Interviewer: The target is the sulfur carrier protein ThiS from Bacillota.

Target sequence: MIKVNGHDVEWVEGLTVAALLEKLSKDDRFTYAINSTTTVMINREVIPRNDYPVRLLQEGDVILLYPQLMGG

Starting binder: GEEIEVEIPKGPYATVAVEDKESKDLILLSFDADENIINAAVLDKDNNIRPLAPDPESKSRKRVIVRHRGKKYIFIPDNGKLRIIIQ

This is the structural model for those sequences.
Amino acid sequence: MIKVNGHDVEWVEGLTVAALLEKLSKDDRFTYAINSTTTVMINREVIPRNDYPVRLLQEGDVILLYPQLMGG
Amino acid sequence: GEEIEVEIPKGPYATVAVEDKESKDLILLSFDADENIINAAVLDKDNNIRPLAPDPESKSRKRVIVRHRGKKYIFIPDNGKLRIIIQ
């Protein structure tokens, strides 16, 4: 399991930041937090957007999704 | 006073974090595609995020002043880099 904005989310080996964001963009718990302005942090480290397709998540990671523009 | 320079990641809505090592708070700055500072926030050691309003002495979105825990931070983006002056 990983934590995303305090919620438990399933982790699988090989999960990237990009894949996580795609999955969660369809999850009503996170649609407010996922848009083109979102900052992703893993364990308090800011992740650059260019790294999203290749940055792997690990079991137990704490992810914060911080949108600069609130999704409504 | 201390002075730091960091790279600004390419692309719109880039974010740079500056750590206050005493409190472990992170000051988060976000940028538009033209290197204007469009948002500031604090991430505390317990992972709570709260907005951080620019000091009224800020001259523009390219020279933003914030005050945090008794320190004055002056943020100046220029040509892909962020100059940070701490007083």
């Amino acid at each position: 399991m990983i934590k995303v904005n305090g919620h438990d989310v399933e982790w699988v080996e090989g999960l990237t930041v990009a894949a996580l964001l795609e999955k969660l963009s369809k999850d009503d718990r996170f649609t407010y937090a996922i848009n083109s302005t979102t900052t992703v942090m893993i364990n308090r480290e800011v992740i650059p957007r260019n790294d999203y397709p290749v940055r792997l998540l690990q079991e137990g990671d704490v992810i914060l999704l911080y949108p600069q523009l609130m999704g409504g | 006073g201390e002075e730091i320079e960091v790279e600004i990641p390419k692309g719109p809505y880039a974010t740079v974090a500056v750590e206050d090592k005493e409190s472990k708070d992170l000051i988060l700055l976000s940028f538009d595609a033209d290197e204007n500072i469009i948002n500031a926030a604090v991430l505390d050691k317990d992972n709570n995020i709260r907005p951080l309003a620019p000091d009224p002495e800020s001259k523009s979105r390219k020279r933003v002043i914030v005050r945090h825990r008794g320190k004055k931070y002056i943020f100046i983006p220029d040509n892909g880099k962020l100059r940070i002056i701490i007083q």

The structures and outcomes here come from computation, not from measurement.

If we introduce p.Tyr13Asn, p.Asn39His and p.Ala41Val into the binder, should we expect it to improve?

Designer: No, expect a large decline. Binder Asn13 trades the tyrosine's packing against target Thr37 for a hydrogen bond to the target's Ser36 backbone. Binder His39 reaches target Leu69 but gives up hydrogen bonds to target Tyr66 and Gln68, while binder Val41 meets that Tyr66 as alanine did. Either exchange could be costly.

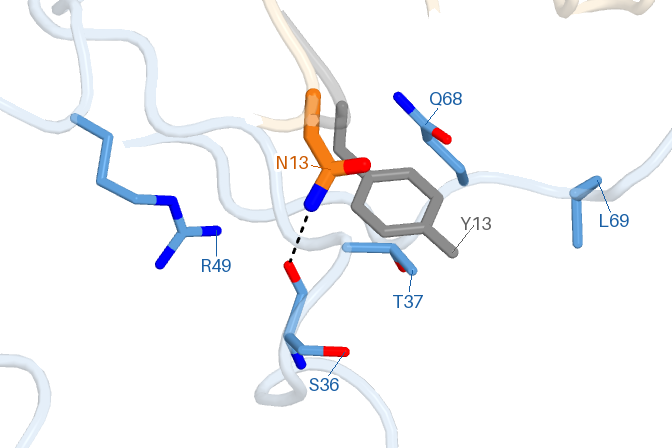
Binder p.Tyr13Asn near target Ser36 and Thr37, with the old side chain gray, the new one orange and target residues blue. Only one of the repeated predictions is pictured each time, with dashes for its possible hydrogen bonds; a bond that most other predictions lack is treated as absent in the text.

Interviewer: How would you tag the variant with p.Asn39Asp and p.Asn47Gly: better, worse or tie?

Designer: Worse, by a wide predicted margin. Binder Asp39 keeps the hydrogen bond to target Tyr66 but loses the one to target Gln68, perhaps because aspartate lacks asparagine's donor group. Glycine at binder position 47 gives up both a hydrogen bond to target Arg44 and contact with target Leu64. The two costs cannot be separated.

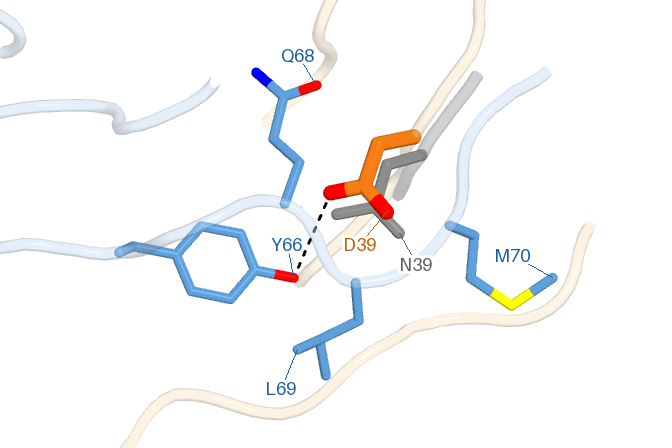
Binder p.Asn39Asp beside target Tyr66, Gln68, Leu69 and Met70.

Interviewer: Briefly, what is the expected effect of p.Tyr13Ile, p.Lys24Leu and p.Leu43Tyr?

Designer: They are expected to diminish binding. Binder Ile13 still touches target Thr37, and binder Leu24 keeps the backbone hydrogen bond to target Arg44. Binder Tyr43 adds contact with target Met41, but binder Asn47 loses hold of target Arg44 and Leu64. The larger ring may be crowding out that neighbour.

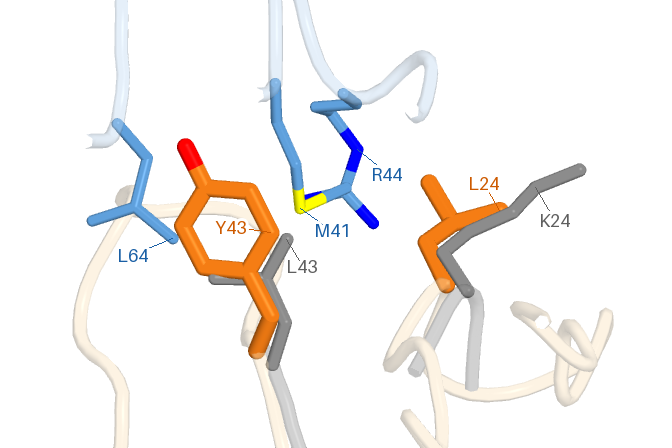
Binder p.Leu43Tyr and p.Lys24Leu with target Met41, Arg44 and Leu64.

Interviewer: Is the variant with p.Lys24Leu and p.Ser30Lys going to bind the target worse?

Designer: No, it is predicted to bind better. Binder Ser30 reaches only target Gln68. The longer lysine lies against target Thr37, Tyr66, Pro67 and Gln68, and hydrogen-bonds to the target's Thr39 and its Thr37 and Tyr66 backbones. An amine on a flexible stalk suits such a cluster of oxygens. Binder position 24 keeps the same backbone bond, so the new lysine is the likelier cause, though it is not isolated. Both mutations go into the template, the best design so far, on which we build.

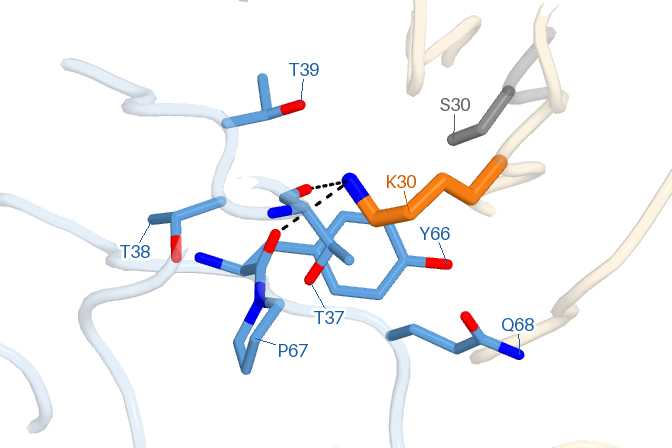
Binder p.Ser30Lys among target Thr37, Thr39, Tyr66, Pro67 and Gln68.

Interviewer: Is the variant with p.Tyr13Ser, p.Lys30Ala and p.Ile38Val an improvement over the template?

Designer: No, the prediction is a long step backward. Alanine cannot make the hydrogen bonds of binder Lys30, binder Ser13 only grazes target Ser36 and Thr37, and binder Val38 lets go of target Gln68. The whole binder shifts on the target, plausibly because three supporting side chains shrink at once.

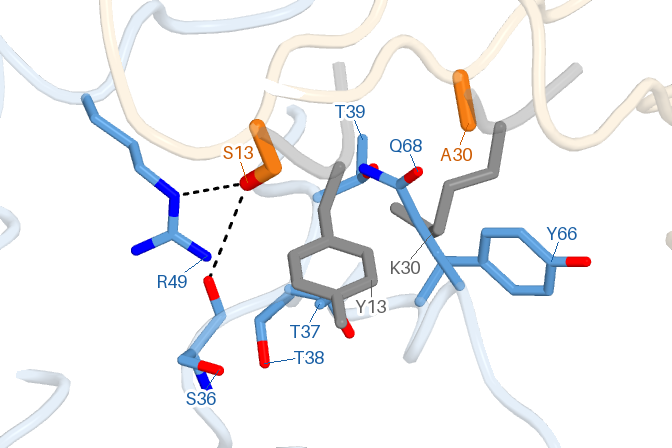
Binder p.Lys30Ala and p.Tyr13Ser near target Ser36, Thr37, Thr39, Tyr66 and Gln68.

Interviewer: If we introduce p.Tyr13Ser with p.Leu28Val, should we expect improvement?

Designer: No, expect a steep decline. Binder Ser13 retains target Thr37 but loses contact with target Ser36 and the backbone bond to target Thr39. The shorter binder Val28 no longer reaches target Met41. Binder Thr15 and Lys30 also lose some packing, which suggests that these side chains help seat one another.

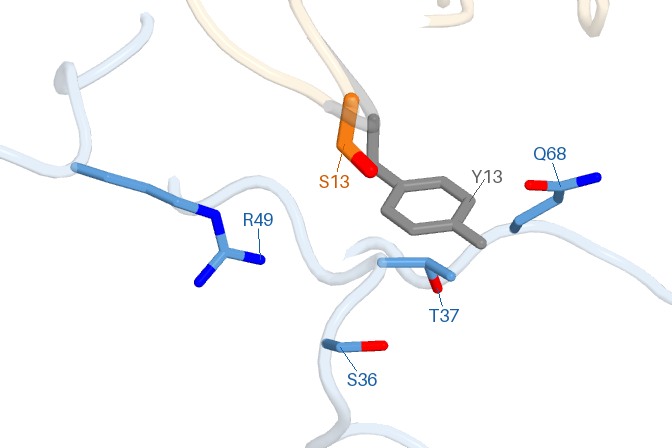
Binder p.Tyr13Ser with target Ser36, Thr37, Arg49 and Gln68.

Interviewer: Better, worse or tie for p.Lys30Arg with p.Leu43Met?

Designer: Worse, as modelled. Binder Arg30 still bonds to the backbones of target Thr37 and Tyr66, but it loses the bond to target Thr39 and brings its positive charge close to target Arg49. Binder Met43 gains contact with target Met41 and Arg44. Arginine's broad head may fit less well than lysine's compact amine, although the methionine could share the blame.

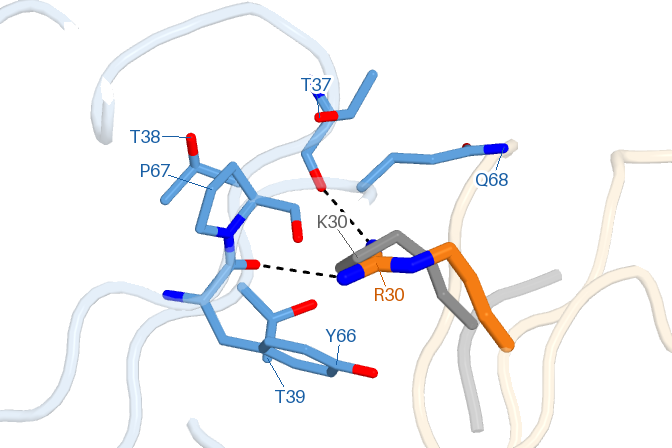
Binder p.Lys30Arg beside target Thr37, Thr39, Tyr66 and Gln68.

Interviewer: In short, what should p.Leu28Phe do to binding?

Designer: It is expected to weaken it. Binder Phe28 touches target Met41 and Tyr66, just as leucine does. Around it, however, binder Tyr13 loses its backbone bond to target Thr39, binder Thr15 leaves target Tyr66, and binder Lys30 loses packing against target Thr37. The rigid ring may prop that part of the interface apart, despite added contacts at binder Leu43 and Asn47.

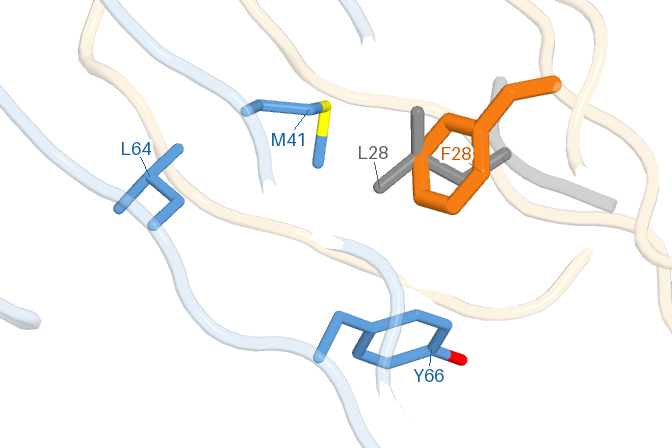
Binder p.Leu28Phe facing target Met41, Leu64 and Tyr66.

Interviewer: Will the variant with p.Tyr13His, p.Leu28Met and p.Leu43Trp bind worse?

Designer: Yes, far worse in the prediction. Binder Met28 and Trp43 cover more of the target's hydrophobic surface, and binder Glu19 gains a salt bridge to target Arg44. Yet binder Asp44 and Asn47 lose their hydrogen bonds to that arginine, and binder His13 retains only target Thr37. Extra coverage apparently does not repay those losses.

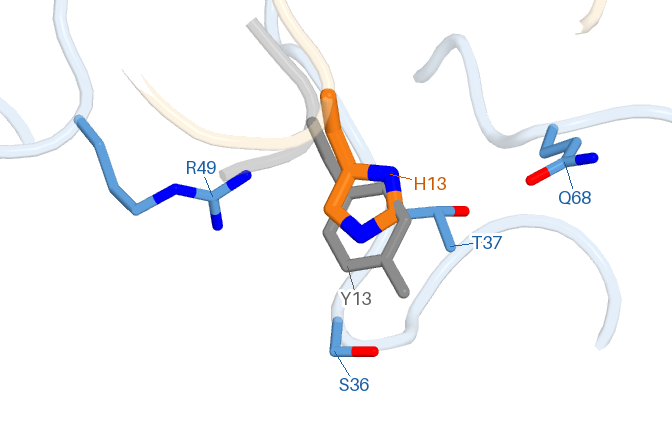
Binder p.Tyr13His near target Ser36, Thr37, Arg49 and Gln68.

Interviewer: Is p.Asn39His alone an improvement over the template?

Designer: No, it is a predicted step backward. Binder His39 preserves the hydrogen bonds to target Tyr66 and the target's Leu69 backbone, and adds packing against that tyrosine. The only contact lost is between binder Ile49 and target Leu64, so the contacts do not really explain the preference for asparagine.

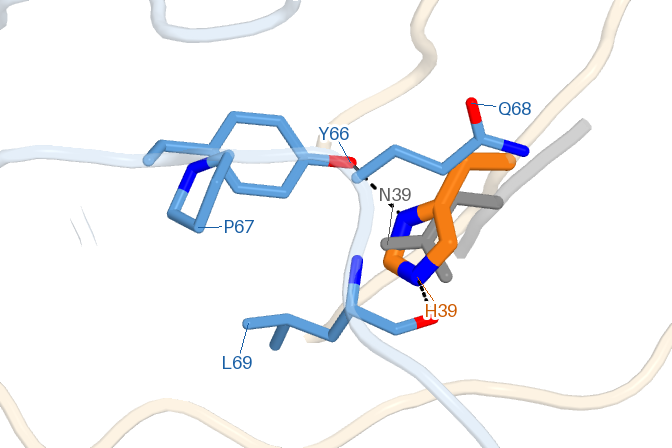
Binder p.Asn39His alongside target Tyr66, Pro67, Gln68 and Leu69.

Interviewer: If we introduce p.Ile49Met, should we expect the binder to improve?

Designer: Yes, improvement is expected. Binder Met49 rests against target Tyr66 and Leu69, giving up isoleucine's contact with target Leu64. Binder Asn47 now meets that Leu64, and binder Pro51 reaches target Leu69. An unbranched, flexible hydrophobic chain may let this strand settle more comfortably. The mutation joins the template.

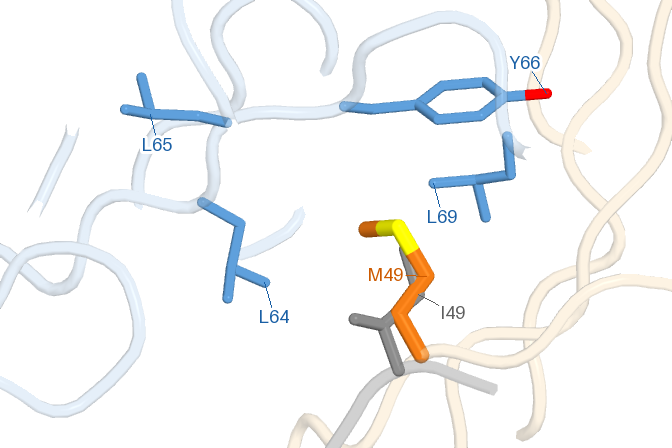
Binder p.Ile49Met with target Leu64, Leu65, Tyr66 and Leu69.

Interviewer: Which tag fits p.Leu29Ile, p.Ala40Met and p.Ala53Ser together: better, worse or tie?

Designer: Better, by prediction. Binder Ile29 and Ser53 make no lasting contact with the target, and binder Met40 only brushes target Tyr66, as alanine did. Nearby, binder Asn39 gains a backbone hydrogen bond to that tyrosine, while binder Ile38 loses its contacts with target Gln68. The benefit may be an indirect adjustment of the sheet, and no single mutation can claim it. All three enter the template.

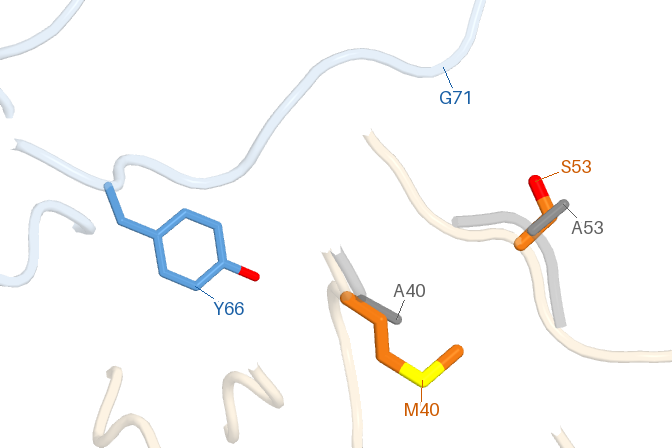
Binder p.Ala53Ser and p.Ala40Met with target Tyr66 and Gly71.

Interviewer: Is the variant with p.Leu24Ile and p.Asn39Arg going to bind worse?

Designer: Yes, it is computed to be much worse. Binder Ile24 keeps the backbone bond to target Arg44. Binder Arg39 finds the target's Pro67 backbone but forfeits hydrogen bonds to target Tyr66 and Leu69, and binder Met49 and Pro51 both lose that leucine. Arginine is probably too long to reproduce asparagine's close fit.

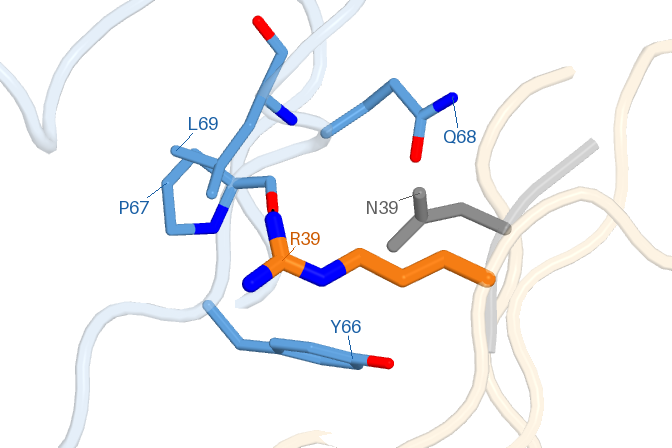
Binder p.Asn39Arg beside target Tyr66, Pro67, Gln68 and Leu69.

Interviewer: Do p.Leu24Glu, p.Leu28Asp and p.Lys30Arg improve on the template?

Designer: No, they are a major predicted setback. The binder cannot be placed reliably on the target, so there are no new contacts to interpret. One plausible problem is that aspartate puts a charge where binder Leu28 meets target Met41 and Tyr66, and burying an unpaired charge is costly.

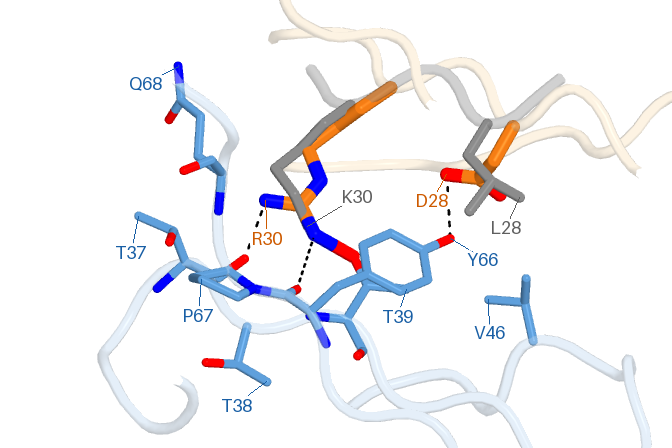
Binder p.Lys30Arg and p.Leu28Asp with target Thr37, Thr39, Val46, Tyr66 and Gln68.

Interviewer: What is the short answer on the effect of p.Leu24Ala?

Designer: It is expected to have no meaningful effect on binding. Binder position 24 bonds to target Arg44 through its backbone, which alanine offers just as leucine does. The leucine side chain therefore seems to contribute little. The template keeps Leu24.

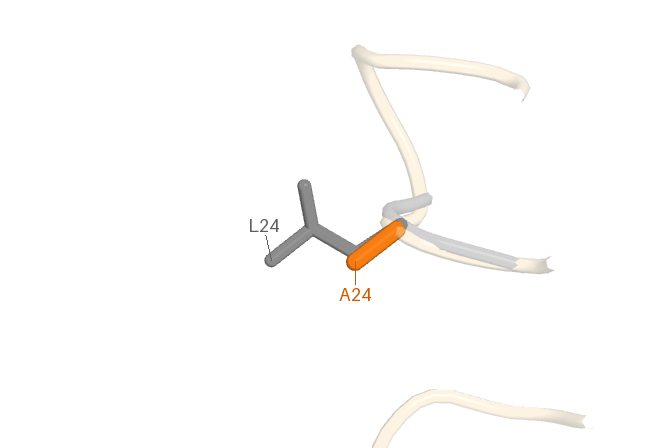
Binder p.Leu24Ala, with no target residue near enough to be drawn.

Interviewer: Should we expect an improvement if we introduce p.Met40Phe?

Designer: No, expect a decline. Either side chain at binder position 40 hardly reaches target Tyr66. With phenylalanine, binder Ile38 regains contact with target Gln68, but binder Asn39 loses its backbone bond to target Tyr66. This suggests that a residue with little direct contact can matter through how its strand sits.

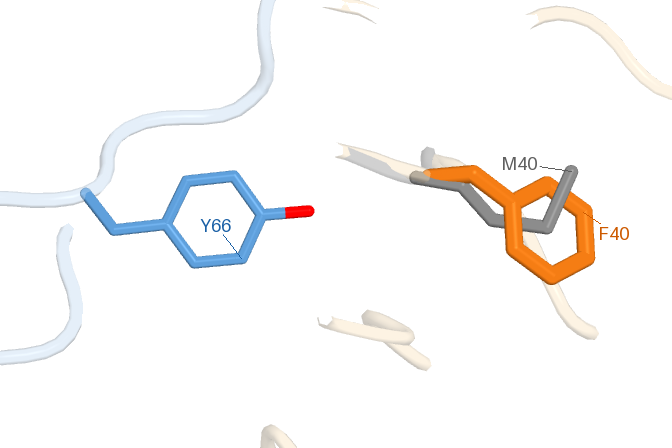
Binder p.Met40Phe near target Tyr66.

Interviewer: Tag the p.Met49Ile variant: better, worse or tie?

Designer: Worse, in the prediction. Restoring binder Ile49 keeps contact with target Tyr66 but drops target Leu69. Binder Asn39 also loses its backbone bond to that tyrosine, and binder Asn47 loses its packing against target Leu64. Methionine is thus favored in both backgrounds, possibly because isoleucine's branch near the backbone fits less easily.

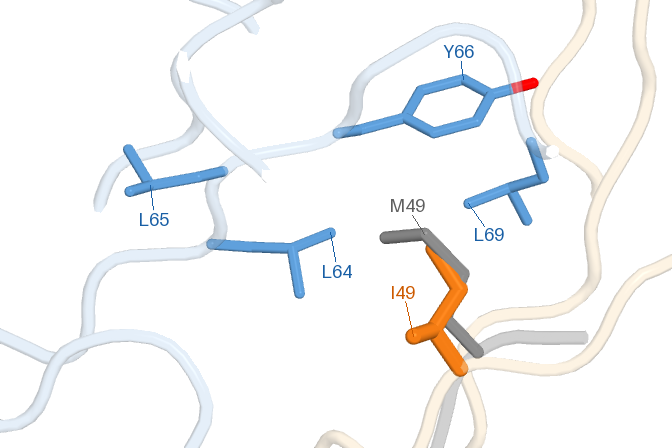
Binder p.Met49Ile facing target Leu64, Leu65, Tyr66 and Leu69.

Interviewer: Briefly, what effect do you expect from p.Leu43Met with p.Asn47Phe?

Designer: They are expected to diminish binding greatly. Binder Phe47 spreads across target Lys3, Asn5, Gly6, Val62 and Leu64, but cannot make asparagine's hydrogen bond to target Arg44. Binder Asp44 loses its backbone bond there too, and binder Met43 misses target Met41. Again, a new salt bridge from binder Glu19 to target Arg44 does not appear to compensate.

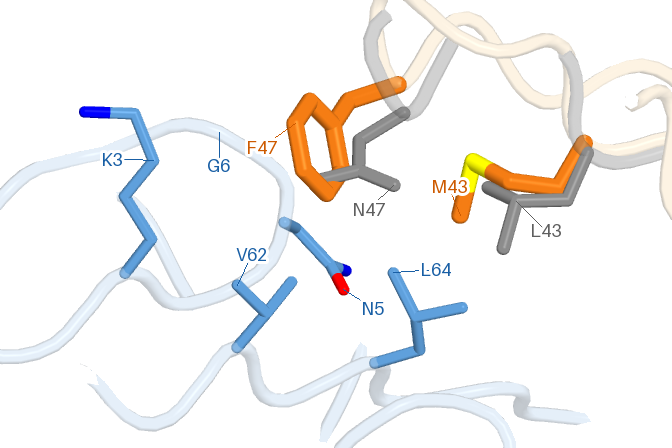
Binder p.Asn47Phe and p.Leu43Met near target Lys3, Asn5, Gly6, Val62 and Leu64, with the old binder overlaid on the new pose.

Interviewer: Will the variant with p.Tyr13Gly, p.Lys30Gly and p.Leu43Ile bind worse?

Designer: Yes, predicted binding is far worse. Binder Gly13 keeps the backbone bond to target Thr39 but has no ring to lay against target Ser36 and Thr37. Binder Gly30 loses the lysine's whole network and merely skims target Gln68. Binder Ile43 retains target Met41 and Leu64, so the glycines, which also tend to destabilize strands, are the likelier cause.

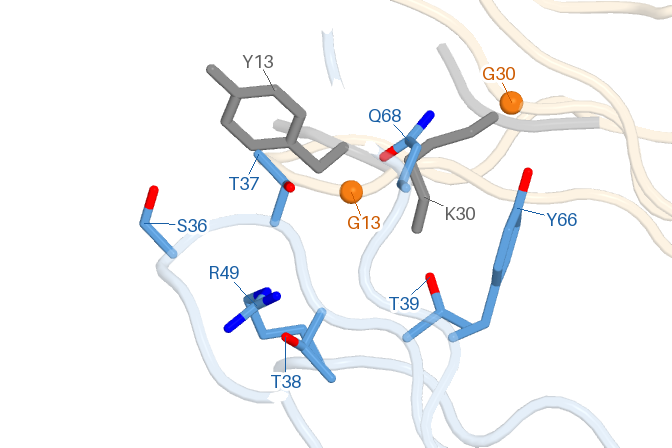
Binder p.Lys30Gly and p.Tyr13Gly with target Ser36, Thr37, Thr39, Tyr66 and Gln68.

Interviewer: Which design is best overall?

Designer: The template carrying p.Lys24Leu, p.Leu29Ile, p.Ser30Lys, p.Ala40Met, p.Ile49Met and p.Ala53Ser. It is predicted to be far better than the starting binder, and its interface is modelled with confidence.

Final sequence: GEEIEVEIPKGPYATVAVEDKESLDLILIKFDADENIINMAVLDKDNNMRPLSPDPESKSRKRVIVRHRGKKYIFIPDNGKLRIIIQ

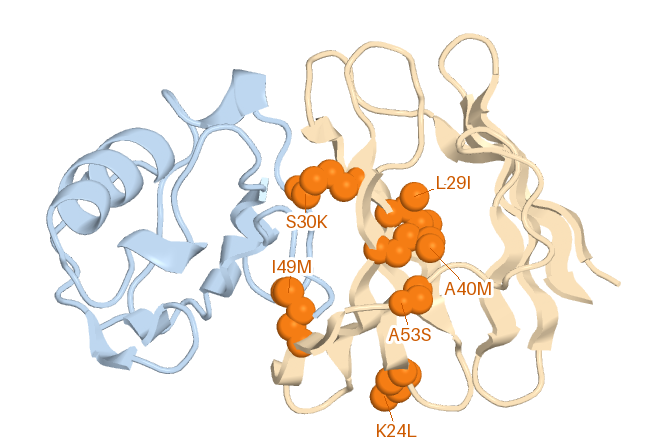
The final complex, with the target pale blue, the binder pale orange and side chains that differ from the start as orange spheres.

Interviewer: What does this target want from a binder?

Designer: The predictions favor a sheet with moderately sized hydrophobic side chains and well-placed hydrogen bonds. Binder Leu28, Ala41, Leu43 and Met49 together cover target Met41, Leu64, Tyr66 and Leu69, helped by binder Pro51. Single mutations support leucine over phenylalanine at binder position 28, and methionine over isoleucine at 49.

For the polar contacts, they favor binder Lys30 reaching target Thr37, Thr39 and Tyr66, and a compact binder Asn39 bonding to target Tyr66 and Leu69, with methionine preferred to phenylalanine next door at 40. Binder Tyr13 lies against target Ser36 and Thr37, and binder Thr15 bonds to target Thr39. Target Arg44 is held by binder Leu26, Asn47 and the backbones at positions 24 and 44, and alanine serves about as well as leucine at 24.

They disfavor histidine at binder position 39. With less certainty, since those mutations come in combinations, they also argue against shrinking binder Tyr13, replacing binder Lys30, putting a charge at binder positions 28 or 39, and adding aromatic bulk at 43 or 47 at the expense of hydrogen bonds to target Arg44.